# Nanobody variants against small, acid-soluble spore protein I

The target is small, acid-soluble spore protein I from Paenibacillaceae.

Target sequence: MQNFNLRQAIIMRVQDKSSEELTDIIDSSINSDEKTLPGLGVLFEMIWQNSEKREQNRMVQCLHNHLHPQS

Starting nanobody, numbered sequentially along the chain: QVQLVESGGGMVQPGGSLRLSCAASGFTFSGSVMSWVRRAPGKGPEWVSTISGSGSLTDYADSVKGRFTISRDNAKNTLYLQMNSLKPEDTALYYCAKDKHILAITLAYWGQGTQVTVSS

Backbone model:
């Protein structure tokens, strides 16, 4: 029985994609089938791990502002 | 609409070879990861092989590694499986399959399958 690894499966799918193609992939997953959400999570994890602290803070601030629009 | 049509199956002796084809339409084939899955009599589906959209990355189940080769021709919208050194255990209905979205790893679209029978 093959061992399943979501991170490896997503990497195999996206490793040969250009920046423009990655943008299209992310855009098409928005408001799409919930089955895309784990894969989107893997992409976010990779972005987070390869972002500087300032960029990480900006992403969190964006999320927080969305969840608390009058803050 | 996604359509996948497998062909190339048949009866072959142990040690023989077959080449399966899958004609694809209704989606951007070159951007899609494609898989082969097989179903032996009375068994559930077994993953066989997967190939990236460009064809640059491939992976195989241990049971077929070294004997089967997955490939694709993106100009012809066709997926292939070259099966060598066939064994009776390879007898199955073979399907090509794809996800619904590249980030959803669940295989959502399948063809009708092509039968491969390996017997002496």
């Amino acid at each position: 029985m093959q061992n399943f690894n979501l991170r490896q499966a997503i990497i195999m799918r996206v490793q040969d994609k250009s920046s423009e193609e990655l943008t299209d992939i992310i855009d098409s997953s928005i408001n799409s089938d919930e089955k895309t959400l784990p894969g989107l999570g893997v992409l976010f994890e990779m972005i987070w791990q390869n972002s500087e602290k300032r960029e990480q803070n900006r992403m969190v601030q964006c999320l927080h502002n969305h969840l608390h629009p009058q803050s | 609409q996604v359509q996948l049509v497998e062909s190339g199956g048949g009866m072959v002796q142990p040690g023989g070879s077959l080449r399966l084809s899958c004609a694809a339409s209704g989606f951007t084939f070159s951007g899609s990861v494609m898989s082969w899955v097989r179903r032996a009599p009375g068994k559930g589906p077994e993953w066989v092989s997967t190939i990236s959209g460009s064809g640059s990355l491939t992976d195989y189940a241990d049971s077929v590694k070294g004997r089967f080769t997955i490939s694709r021709d993106n100009a012809k919208n066709t997926l292939y499986l070259q099966m060598n050194s066939l064994k009776p255990e390879d007898t199955a209905l073979y399907y090509c399959a794809k996800d619904k979205h590249i980030l959803a790893i669940t295989l959502a679209y399948w063809g009708q399958g092509t039968q491969v029978t390996v017997s002496s």

All structures and effects on binding described here are computed predictions, with none measured experimentally.

## Round 1: V33Y

In the binder's CDR1, V33 rests against target R13. With the change V33Y, recognition of the target is predicted to deteriorate, so the starting design remains the baseline. The variant cannot be placed reliably, but a plausible reading is that the space beside R13 accommodates valine more readily than an aromatic ring.

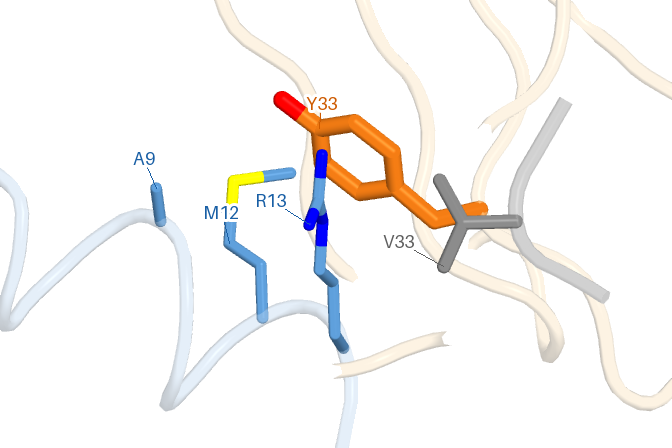
V33Y beside target A9, M12 and R13, with the old side chain gray, the new one orange and target residues blue. These views use one predicted model apiece and draw its polar contacts as dashes; the text follows the consensus of the predictions, so the two can differ.

## Round 2: S56R

Binder S56, in CDR2, only grazes target D16. The expectation is that S56R leaves binding essentially unchanged, and the baseline stands. The arginine finds no lasting partner, which suggests that a nearby opposite charge is not enough to secure a salt bridge.

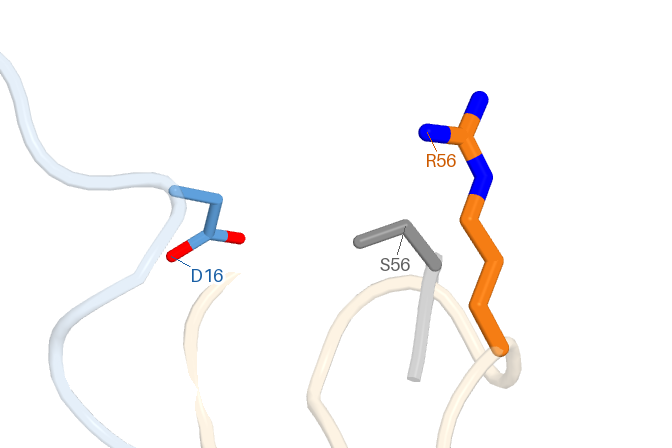
S56R shown with target D16.

## Round 3: L103T

Binder L103, in CDR3, nestles among the target's helical residues I10, I25, T36, G39, L40 and L43. Computationally, the binder carrying L103T compares unfavorably with the baseline, and leucine stays. No dependable binding geometry emerges. Threonine is probably too short and too polar for this largely hydrophobic pocket.

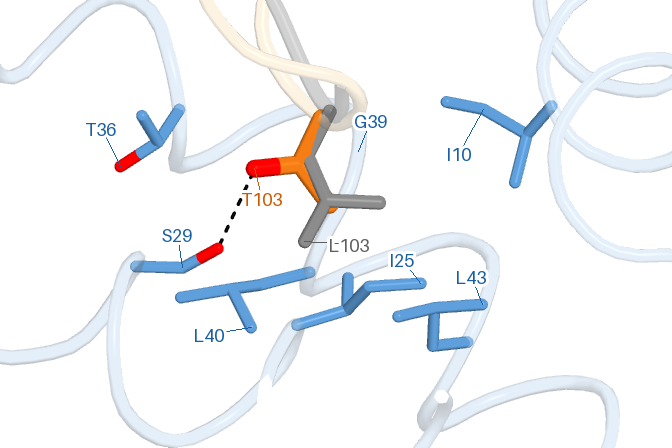
L103T among target I10, I25, T36, G39, L40 and L43.

## Round 4: I51M

Binder I51, in CDR2, makes marginal contact with target M12. The I51M variant is modelled to bind about as tightly as the baseline and is not adopted. Methionine makes no persistent contact with the target, so this side chain seems to contribute little to recognition.

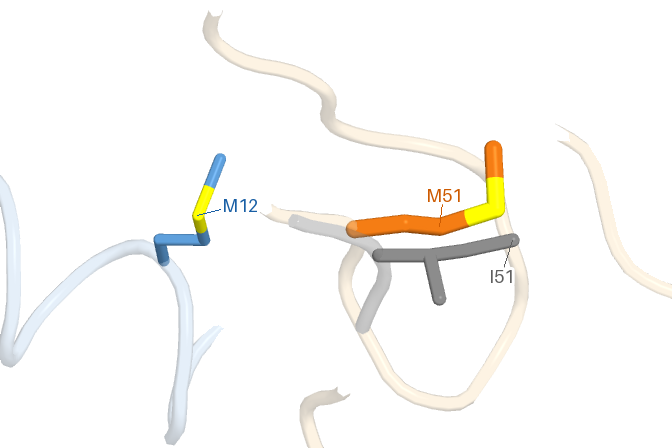
I51M shown with target M12.

## Round 5: L103N

L103N puts an amide in place of the binder leucine that contacts target I10, I25, L40, L43 and their neighbors. Should this change be made, recognition is expected to suffer, so the baseline is kept. The bound arrangement is uncertain. Because asparagine roughly resembles leucine in shape, the likely difficulty is the cost of burying a polar group among hydrocarbon side chains.

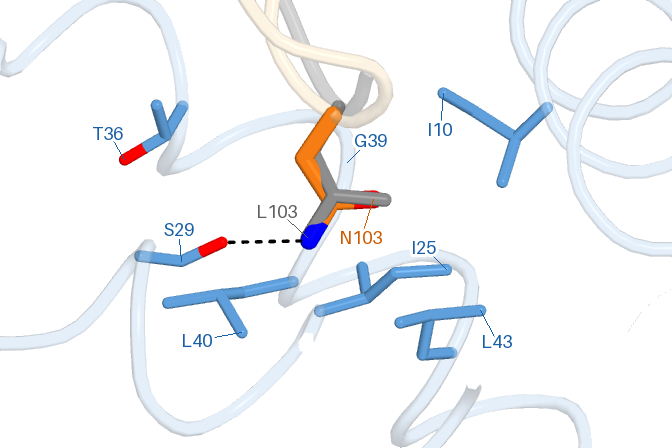
L103N among target I10, I25, T36, G39, L40 and L43.

## Round 6: L103K

L103K exchanges the same pocket-filling leucine for a long, positively charged side chain. The prediction is that binding weakens, and L103 is retained. This variant also lacks a trustworthy placement. Lysine has a hydrocarbon stem, but its charged tip would presumably have to shed water without compensation or stay out of the pocket.

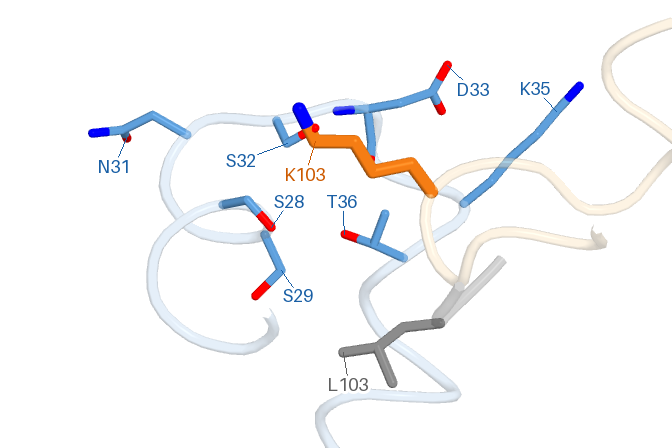
L103K laid onto the baseline's pose, with target S28, S29, N31, S32, D33, K35 and T36.

## Round 7: A104V

Binder A104, in CDR3, lies against target K35 and T36. In the calculations, the A104V variant binds far more favorably than the baseline and takes its place.

Valine keeps both contacts, and its backbone gains a hydrogen bond to target R13. Elsewhere, binder D59 now meets target M12, while binder I105 loses contact with R13. The branched side chain may fill the space better and steady the loop in a shape that presents its backbone to the arginine.

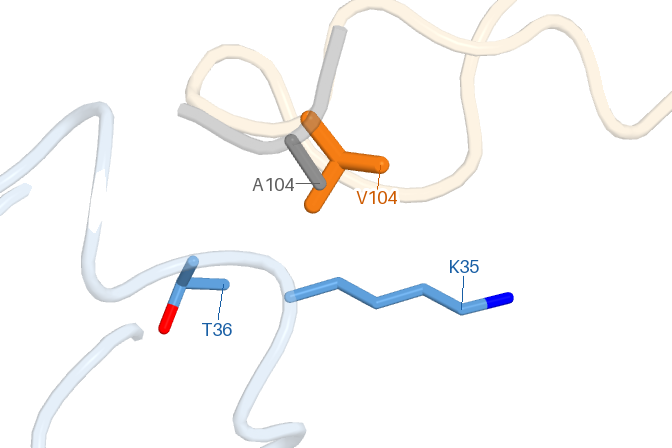
A104V beside target K35 and T36.

## Round 8: I102Y

Binder I102, in CDR3, presses against target R13 and I25 and forms a backbone hydrogen bond to R13. I102Y gives a much looser predicted binder than the baseline and is discarded. With no credible complex to inspect, the cause can only be inferred: the rigid ring may be too bulky to sit between these target residues.

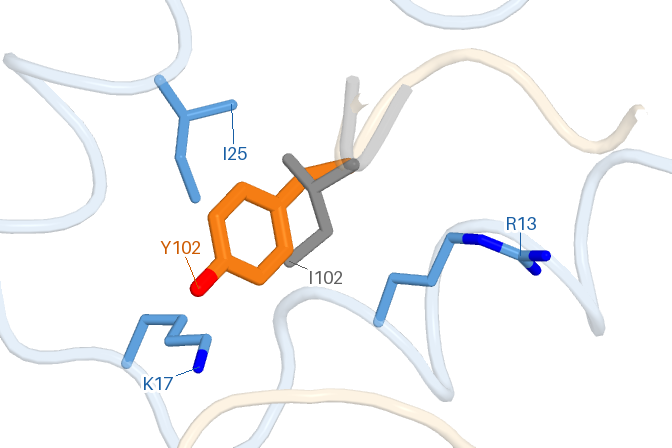
I102Y beside target R13, K17 and I25.

## Round 9: D99P

Binder D99, in CDR3, lies against target R13 and forms a salt bridge with it. With D99P, recognition is predicted to improve, and the change joins A104V in the baseline.

Proline gives up the salt bridge and scarcely reaches R13, so the contacts do not explain the gain. Its ring may restrict the loop to a useful conformation, or the aspartate may have cost more to desolvate than its ion pair repaid.

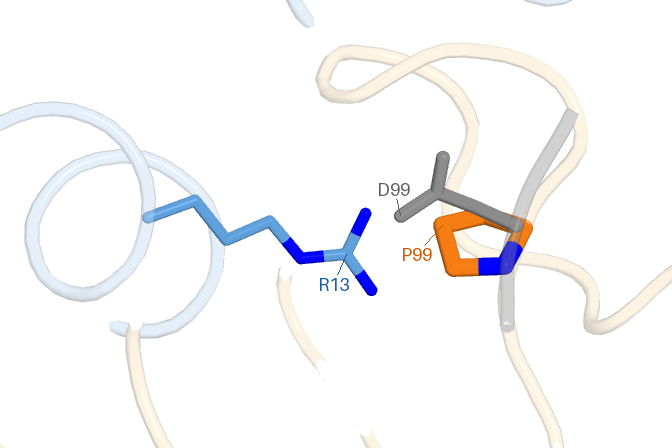
D99P shown with target R13.

## Round 10: I102D

I102D introduces a short acidic side chain where the binder's isoleucine touches target R13 and I25. The change is expected to weaken binding and is not carried forward.

Aspartate preserves the backbone hydrogen bond and packing with R13 and adds a salt bridge to target K17, while binder S56 gains a hydrogen bond to target D16. Contact with I25 disappears, however, and the new polar interactions apparently fail to make up for it.

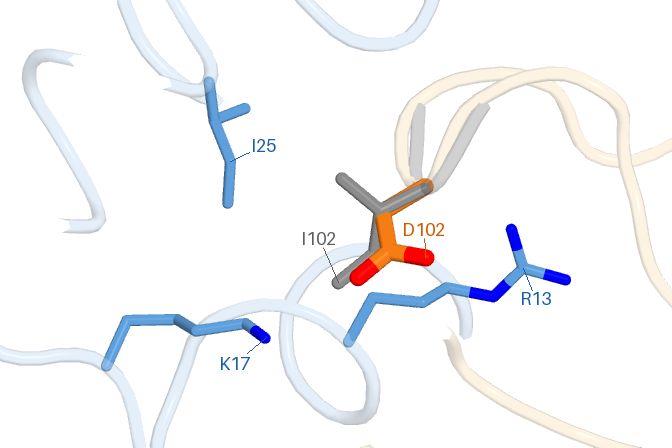
I102D beside target R13, K17 and I25.

## Round 11: I102E

I102E places a longer acid at the same binder position, next to target R13 and I25. Computationally, this variant binds comparably to the baseline, which keeps isoleucine.

Glutamate holds the backbone hydrogen bond to R13, though it no longer packs there, and both pairs with target K17 and touches I25. Its extra methylene probably preserves contact that aspartate cannot. Together with the tyrosine result, this suggests that the position needs to reach I25 without excessive bulk.

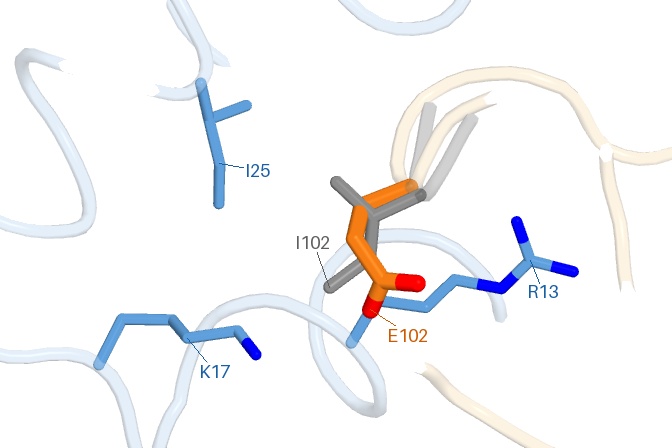
I102E beside target R13, K17 and I25.

## Round 12: V104Y

Binder V104 contacts target K35 and T36, with its backbone hydrogen-bonded to target R13. The V104Y variant is modelled as a looser binder than the baseline, so valine remains.

Tyrosine maintains these interactions and also reaches target D33. Its binder neighbor I105, however, leaves target F4 and L6 for P38. The ring seems to win its extra contact at the expense of more valuable hydrophobic packing next door.

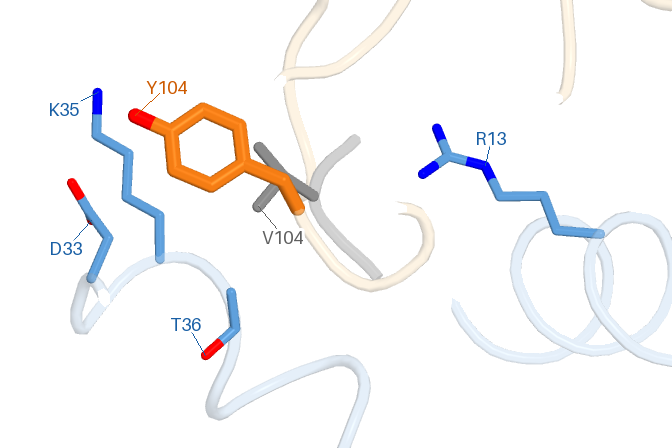
V104Y beside target R13, D33, K35 and T36.

## Round 13: S30A

Binder S30, in CDR1, just brushes target K17. Should S30A be made, recognition is predicted to continue much as before, and the baseline is unaltered. Alanine has no stable contact with the target, and the serine hydroxyl appears dispensable at this edge of the interface.

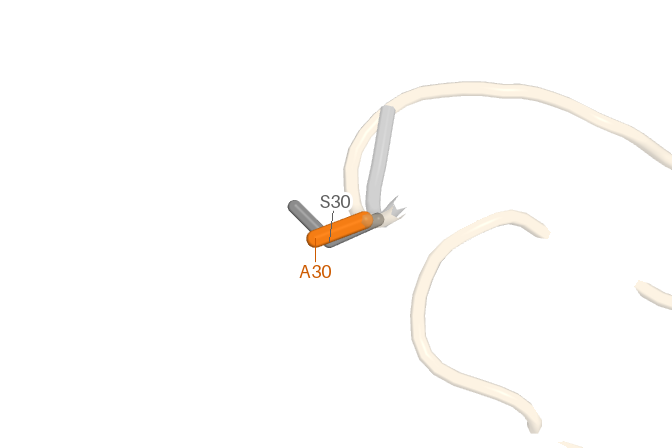
S30A, with no target residue close enough to be drawn.

## Round 14: S52N

Binder S52, in CDR2, lightly touches target M12 and D16. The prediction is that S52N strengthens binding, and it enters the baseline. Asparagine settles against M12 and hydrogen-bonds to that residue's backbone. The longer side chain probably spans a gap that serine cannot.

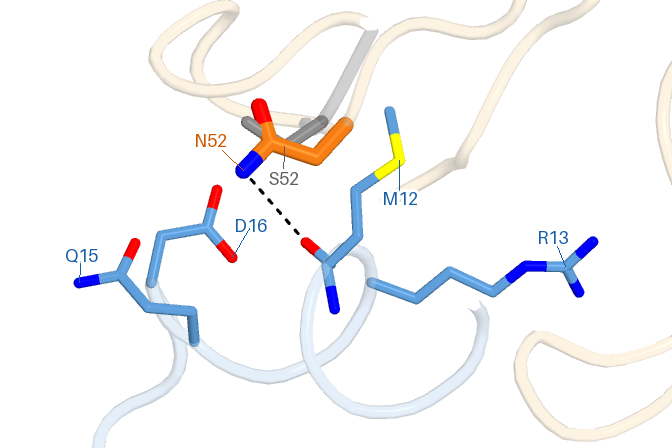
S52N beside target M12, R13, Q15 and D16.

## Round 15: G53N

Binder G53, also in CDR2, lightly touches target D16. In the calculations, the G53N variant binds far less favorably than the baseline, and glycine is kept.

Asparagine merely skims target R13 and K17. Binder G31 loses its backbone hydrogen bond to K17, and binder S54 loses both its backbone hydrogen bond and its packing with D16, although binder I105 gains contact with target I10. Glycine likely permits a close approach or a loop shape on which the lost interactions depend.

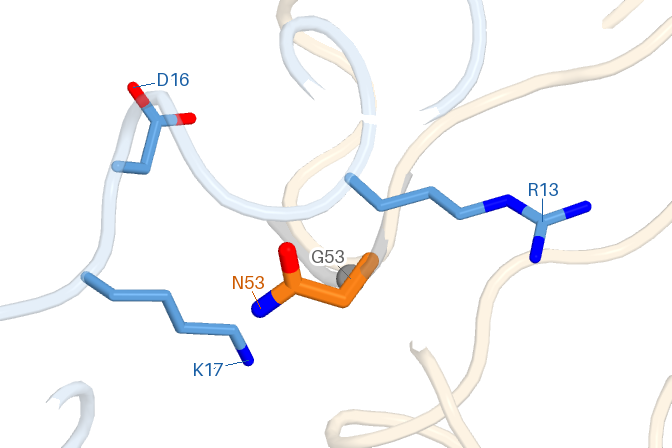
G53N beside target R13, D16 and K17.

## Round 16: V104Y

V104Y is now evaluated in a binder containing N52, where valine still contacts target K35 and T36 and bonds through its backbone to R13. Predicted binding is looser than the baseline's, and the change is dropped.

Tyrosine again adds contact with target D33, and this time binder K100 forms a salt bridge to D33 as well. Binder I105 again loses target F4 and L6, supporting the inference that this packing outweighs the additions.

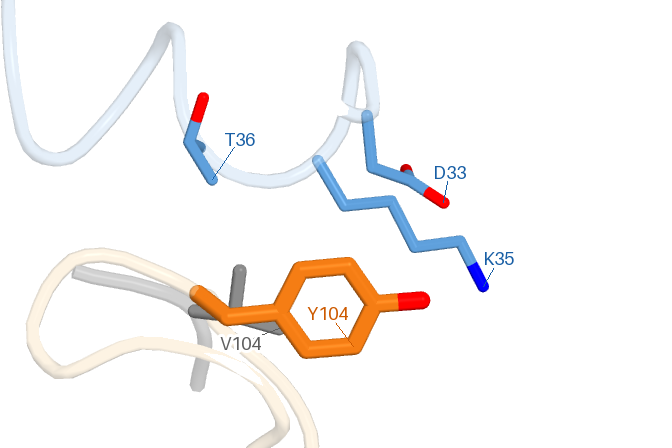
V104Y beside target D33, K35 and T36.

## Round 17: S56D

Binder S56 has only glancing contact with target Q15 and D16. With S56D, recognition is expected to stay about the same, and serine is retained. Aspartate, like arginine before it, engages nothing consistently, suggesting that this position is largely indifferent to charge.

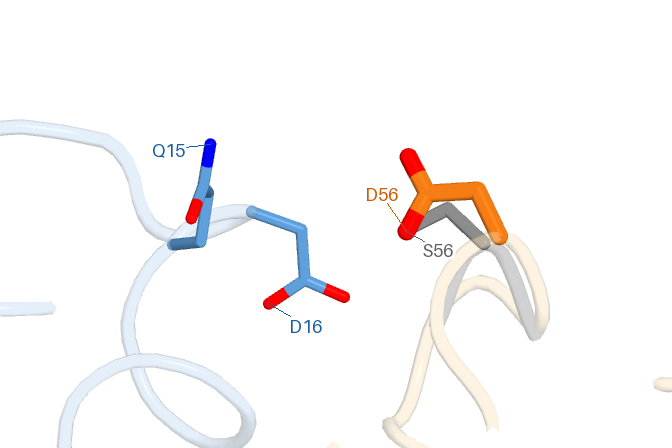
S56D shown with target Q15 and D16.

## What the target wants from a binder

The best design combines S52N, D99P and A104V and is predicted to bind far better than the start, with a confidently modelled interface.

Its sequence: QVQLVESGGGMVQPGGSLRLSCAASGFTFSGSVMSWVRRAPGKGPEWVSTINGSGSLTDYADSVKGRFTISRDNAKNTLYLQMNSLKPEDTALYYCAKPKHILVITLAYWGQGTQVTVSS

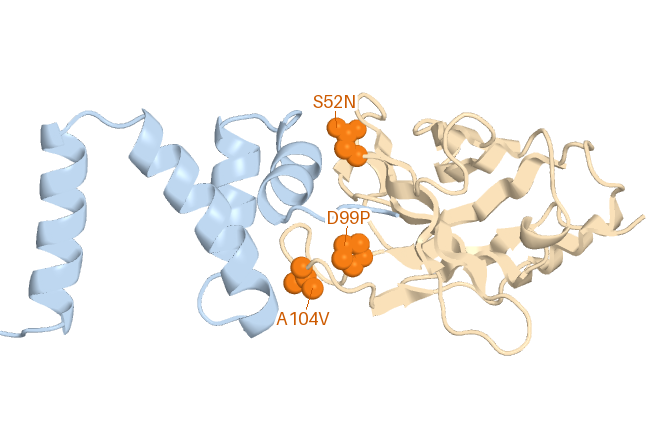
The whole final complex, with the target pale blue, the binder pale orange and the side chains that differ from the start as orange spheres.

The predictions favor a largely aliphatic CDR3 segment fitted against the target's helices. Binder L103 occupies the hydrophobic pocket around target I10, I25, L40 and L43, where polar or charged replacements are best avoided. Position 102 suits isoleucine and tolerates glutamate, both of which reach target I25. Position 104 favors valine, which leaves binder I105 on target F4 and L6. The backbones of 102 and 104 hold target R13, binder H101 hydrogen-bonds to target I25 and S28, and proline is preferred to a salt-bridging aspartate at 99.

In the other loops, the predictions favor asparagine at binder position 52, against target M12, and glycine at 53, which appears to protect the neighboring hydrogen bonds to target D16 and K17. The changes tried at binder positions 30, 51 and 56 make little difference. Tyrosine is disfavored at 33, 102 and 104, and none of the added charges improves predicted binding.